# Mutating a nanobody against human SPTBN5

The target is human spectrin beta chain, non-erythrocytic 5 (SPTBN5).

Target sequence used: TPTMEGSLEFKQHLLPGGRQPSSSSWDSCRGNLQGSSLSLFLDERMAAEKVASIALLDLTGARCERLRGRHGRKHTFSLRLTSGAEILFAAPSEEQAESWWRALGSTAA

Starting nanobody, numbered sequentially like the target: EVQVVESGGGLVQPGGSLRLSCAASGFSLSTSGMSVGWYRQAPGNQHERVAVIWRGGTTNYPDSVKGRFTISRDNAKNTGYLQMNSLKSEDTAVYYCATDGDTMYKAIWDYWGQGTQVTVSS

In silico complex, binder last:
């Protein structure tokens, strides 16, 4: 049973090494937080069937911060990985953004 | 060193077609292949993802290009493709290719090309 799961939008802000991507936009996914890993799936069906993972992000040593509506979305938070990559997330509501932020923060340490 | 290079851009009249290629080198792919994304930006506009093929083969397109653009890949050649048909002036943009690479799952997209220009003009 995952610690947290739900619909998210995501946008890659920085690449590994802290480099800027050539392009970036918001995409949709189904997030699934279990242990120290955040899995991103295409949708709820793919998450249930464990098929076509978008990413399997290692949260060890990661940092999570609330952004409160930056980058063109309202209910946002960021996840900075030890690789130097930074991924922005937007939740469907402020309540869900807070829940994700708390869950990710308690996992990343 | 890993390199991603887009090619196939150019000038085309409305209604025409172009096929973009995204050649990746410097890593080996798994049997399920690399994920490939195509993004575009026109001057004054936000960036837009116009096609993606995920590692498992599932594809997605926004409504603006659905039915006109088709993404594919050749896993043996580490190459992604974007077939663009029924082109419109609104499709004029620099098109960028992204890939997740086979050695990294530390981000969503690990590698990007420098872009190829597509111009749709009568």
């Amino acid at each position: 049973t995952p610690t947290m799961e739900g619909s998210l939008e995501f946008k890659q802000h920085l690449l590994p090494g802290g480099r800027q991507p050539s392009s970036s936009s918001w995409d949709s996914c189904r997030g699934n937080l279990q242990g120290s890993s955040l899995s991103l799936f295409l949708d709820e069906r793919m998450a249930a069937e464990k098929v076509a993972s978008i990413a399997l992000l290692d949260l060890t040593g990661a940092r999570c911060e609330r952004l409160r509506g930056r980058h063109g979305r309202k209910h946002t938070f960021s996840l900075r990985l030890t690789s130097g990559a930074e991924i922005l997330f937007a939740a469907p509501s402020e309540e869900q953004a807070e829940s994700w932020w708390r869950a990710l923060g308690s996992t990343a340490a | 060193e890993v390199q991603v290079v887009e090619s196939g851009g150019g000038l085309v009249q409305p209604g025409g077609s172009l096929r973009l290629s995204c050649a990746a080198s410097g890593f080996s792919l798994s049997t399920s292949g690399m994920s490939v994304g195509w993004y575009r930006q026109a001057p004054g506009n936000q960036h837009e993802r116009v096609a993606v093929i995920w590692r498992g083969g599932t594809t997605n397109y926004p409504d603006s290009v659905k039915g006109r653009f088709t993404i594919s890949r050749d896993n043996a050649k580490n190459t992604g493709y974007l077939q663009m048909n029924s082109l419109k002036s609104e499709d004029t943009a620099v098109y960028y290719c992204a890939t997740d690479g086979d050695t990294m799952y530390k981000a969503i997209w690990d590698y990007w090309g420098q872009g190829t220009q597509v111009t749709v003009s009568s």

Every structure and binding outcome here comes from computation, and none has been measured.

1. The first candidate carries D110->F in the binder's CDR3. In the prediction, the change seems to hurt badly. D110 only grazes target L15, P16 and R19, and with phenylalanine the binder cannot be placed reliably. A small acidic residue may suit the neighborhood of R19 better than a bulky ring does, though such faint contacts hardly explain so large a loss. The starting design remains the incumbent, our best so far.

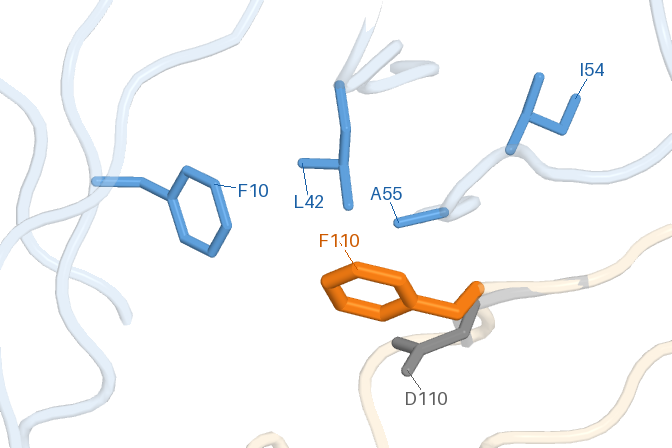
D110->F with target F10, L42, I54 and A55, the old binder overlaid on the new pose, with the old side chain gray, the new one orange and target residues blue. The close-ups each come from a single predicted structure, whose polar contacts are dashed; some don't hold up in repeat predictions, and the text doesn't count them.

2. Next is D100->R, also in CDR3. This variant's predicted affinity for the target is much higher than the incumbent's. D100 has no steady partner on the target, whereas arginine hydrogen-bonds to the backbone of target I54, probably because it has the reach and the donor groups that aspartate lacks. Binder D110 gains a backbone hydrogen bond with target R19, and binder Y111 settles against that same residue, while binder I108 loses touch with target L40. R100 is carried forward.

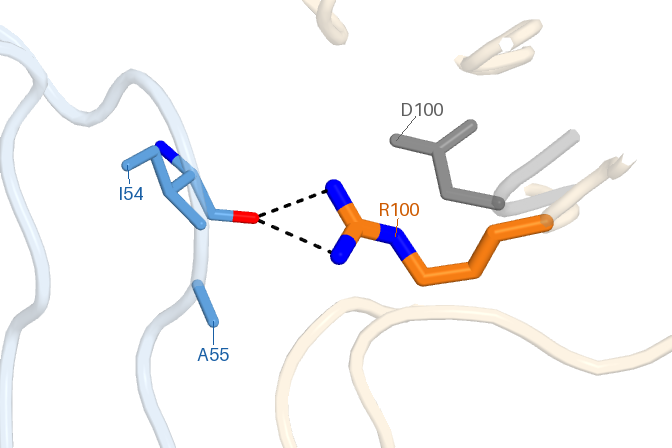
D100->R with target I54 and A55.

3. Now take V52->N and W54->Y, both in CDR2. Applied to the incumbent, the pair is predicted to disfavor binding strongly. Binder V52 makes no lasting target contact, but W54 lies against the hydrophobic L42 and I54 of the target. The candidate has no dependable pose. Two more polar residues may suit this greasy patch poorly, but we cannot separate their effects, and neither is kept.

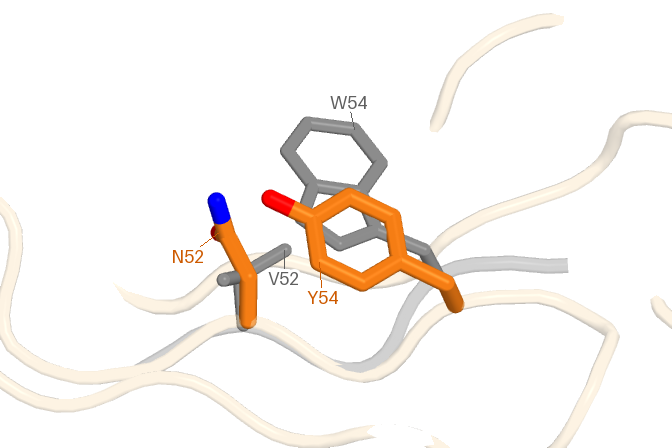
V52->N and W54->Y, with the old binder overlaid on the new pose.

4. Carrying V52->F in CDR2 and Y105->H in CDR3, the binder is expected to bind about as well as the incumbent. Phenylalanine reaches target L42 and I54, which valine does not. Histidine does what tyrosine does, resting on target L56 and sharing a backbone-to-backbone hydrogen bond with target D58, a bond that needs no particular side chain. In the binder's framework, Y39 loses contacts while H47 and R49 pick up others. Gains and losses may cancel, and the incumbent stays.

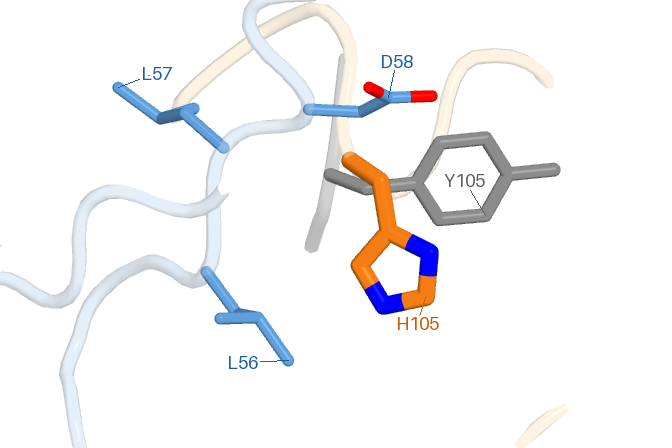
Y105->H with target L56, L57 and D58.

5. This candidate combines M104->V and D110->Y in CDR3. As modelled, the changes seem to hurt a great deal. In the incumbent, M104 touches target A55 and pairs its backbone with that of target L56, while D110 has its backbone hydrogen bond with target R19. No trustworthy complex emerges for the candidate. A second aromatic residue at 110 echoes the first candidate, although the shorter, branched valine could also contribute. Both mutations are dropped.

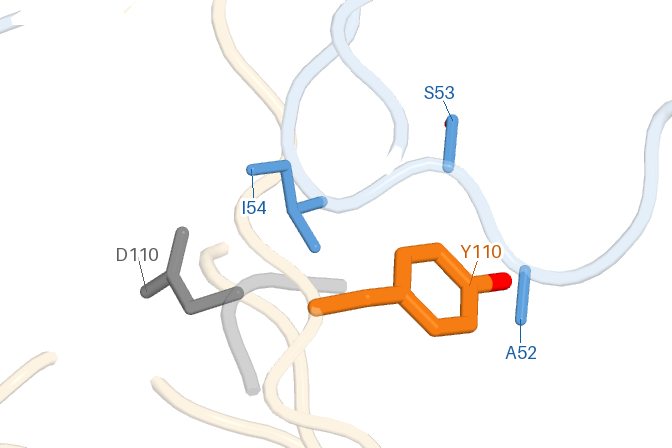
D110->Y with target A52, S53 and I54, the old binder overlaid on the new pose.

6. We come to V52->T in CDR2 with K106->R in CDR3. The variant's computed affinity is higher than the incumbent's. Threonine, like valine, has no steady target contact. Arginine keeps lysine's packing and backbone hydrogen bond with target S83 and adds contact with target P16, perhaps because its broad, flat end offers more surface. Binder I108 also gains packing against target Q12 and I54, and binder R49 a backbone hydrogen bond with target S25. The direct gain is at 106, but either mutation could be responsible. Both are carried forward.

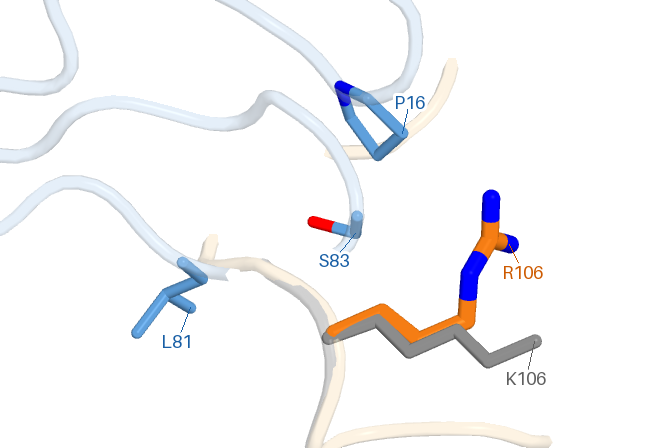
K106->R with target P16, L81 and S83.

7. Applied to the incumbent, the CDR2 mutations W54->M and T58->E sharply disfavor predicted binding. Both original residues touch target L42, and W54 also covers target I54. The candidate's placement is too uncertain for us to read new contacts. A charge beside a hydrophobic patch could be costly, as could trading a rigid ring for a flexible chain. The incumbent is unchanged.

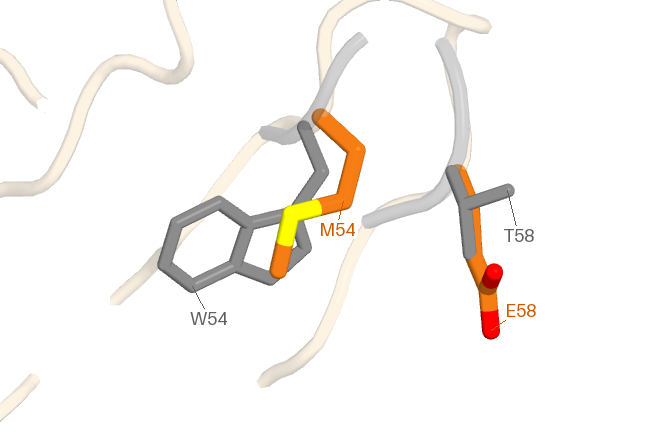
W54->M and T58->E, with the old binder overlaid on the new pose.

8. Carrying W54->L in CDR2 and R106->T in CDR3, the binder is predicted to bind worse than the incumbent. Leucine holds on to target I54 but gives up L42. Threonine preserves both interactions with target S83 but no longer reaches P16. The framework contacts shift too, with binder R49 losing its hydrogen bond to target S25. Each shorter side chain sheds a contact, which plausibly accounts for the decline, and neither is retained.

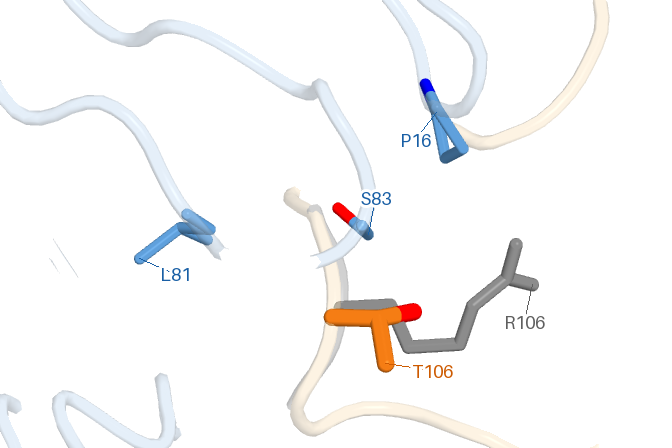
R106->T with target P16, L81 and S83.

9. The next candidate has W54->V and T58->Y in CDR2. In the prediction, the changes seem to help. Both positions let go of target L42: valine now sits against target A52 and I54, and tyrosine against target V51 and A52. Binder R49 takes up contact with L42, and binder T52 and W109 close in on target I54, although a few contacts elsewhere disappear. A small residue at 54 and a ring at 58 may together fit this hydrophobic stretch better. Neither is tested alone, and both enter the incumbent.

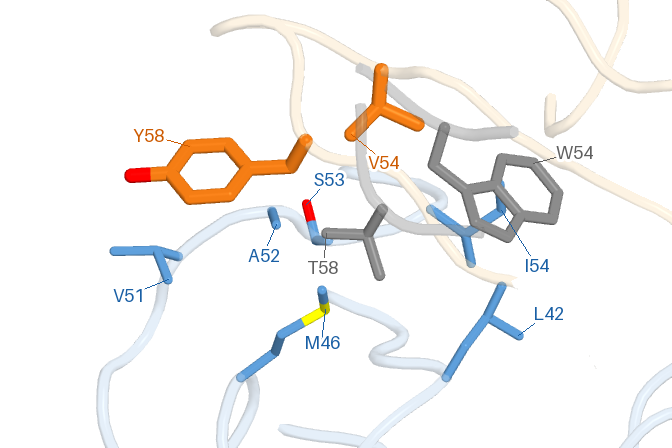
W54->V and T58->Y with target L42, M46, V51, A52, S53 and I54.

10. Consider V54->W with D110->E. This variant's modelled affinity is far lower than the incumbent's. Beforehand, V54 touches target A52 and I54, and D110 has its backbone hydrogen bond with target R19. Afterward, there is no reliable pose. Glutamate keeps the charge but adds a carbon, so length may matter at 110. Equally, tryptophan may no longer suit a CDR2 that contains Y58. We keep the incumbent.

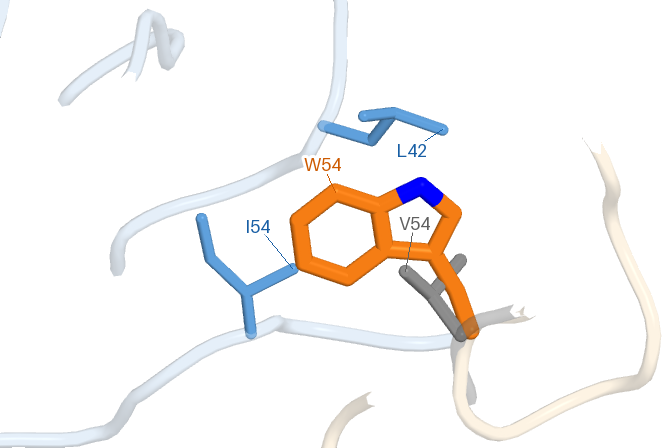
V54->W with target L42 and I54, the old binder overlaid on the new pose.

11. Applied to the incumbent, V54->W together with the CDR3 mutation W109->E is computed to disfavor binding heavily. Binder W109 has a backbone hydrogen bond with target Q12 and, like V54, leans on target I54. The candidate finds no convincing arrangement on the target. Glutamate would be a poor partner for isoleucine, but the mutation at 54 clouds that inference. Neither goes forward.

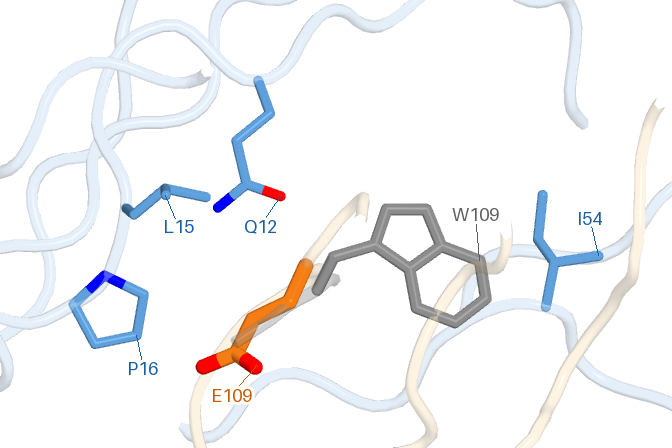
W109->E with target Q12, L15, P16 and I54.

12. Carrying V54->W and, in CDR3, I108->L, the binder is expected to bind far worse than the incumbent. Leucine touches the same target residues as isoleucine, namely F10, Q12, A55 and I87, but the backbone hydrogen bond with Q12 is gone. Tryptophan exchanges target A52 for L42, while binder T52 loses target I54 and binder Y58 moves from target V51 to L42. Different branching at 108 may nudge the backbone, and bulk at 54 may displace its neighbors. The incumbent stands.

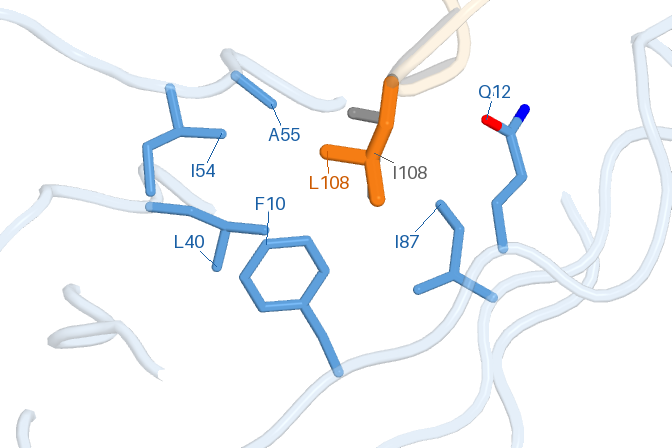
I108->L with target F10, Q12, L40, I54, A55 and I87.

13. Here the mutations are W109->L and D110->S, side by side in CDR3. As computed, they seem to hurt severely. The original pair makes backbone hydrogen bonds with target Q12 and R19, and W109 also contacts target I54. The replacements yield no pose we can trust. Smaller side chains may fail to support the loop shape behind those bonds, and both are set aside.

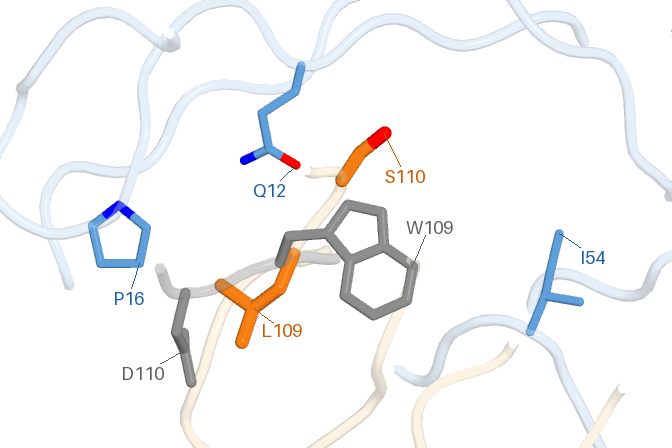
W109->L and D110->S with target Q12, P16 and I54.

14. Now pair V54->W with W109->F. The variant's predicted affinity is much lower than the incumbent's. V54 and W109 both meet target I54, and with the two replaced, the binder's position becomes uncertain. Phenylalanine is aromatic but smaller than tryptophan, which may matter. However, every candidate that restores W54 beside Y58 fares badly, so we cannot single out 109. The incumbent remains.

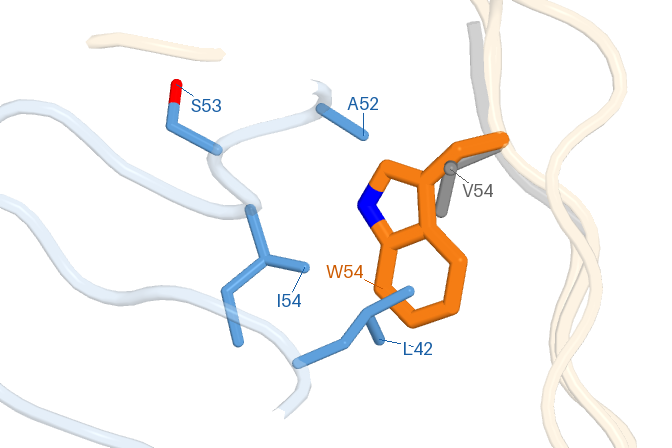
V54->W with target L42, A52, S53 and I54.

The best design overall is candidate 9, which is predicted to bind far better than the start. It carries V52->T, W54->V, T58->Y, D100->R and K106->R.

Its sequence is: EVQVVESGGGLVQPGGSLRLSCAASGFSLSTSGMSVGWYRQAPGNQHERVATIVRGGYTNYPDSVKGRFTISRDNAKNTGYLQMNSLKSEDTAVYYCATRGDTMYRAIWDYWGQGTQVTVSS

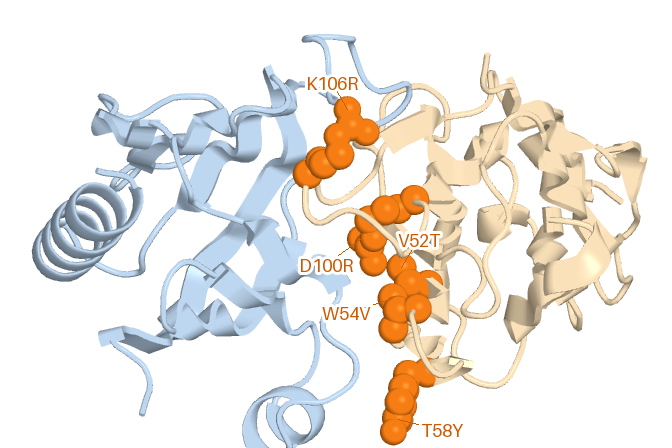
The whole final complex, with the target pale blue, the binder pale orange and the side chains that differ from the start as orange spheres.

So what does this target want from a binder? In CDR3, the predictions favor a long hydrogen-bond donor at 100, where arginine reaches the backbone of target I54 and provides the only gain traced to a single mutation. They also favor I108 against target F10, Q12, A55 and I87, W109 against target I54, and D110 beside target R19. Arginine at 106, spanning target P16 and S83, is favored in company with T52. Position 105 appears to accept either tyrosine or histidine over target L56.

In CDR2, the predictions favor compact T52 and V54 together with aromatic Y58, covering target V51, A52 and I54. The unmutated framework also carries part of the modelled interface: Y39, H47, Y96, W112 and G113 line the target's serine-rich loop from P21 to S25, and R49 forms a salt bridge with target D27.

The predictions argue against replacing binder D110, most directly with phenylalanine. On the weaker evidence of paired mutations, they also discourage changing I108 or W109, shortening R106, placing an acid at 58, and putting tryptophan at 54 once tyrosine occupies 58.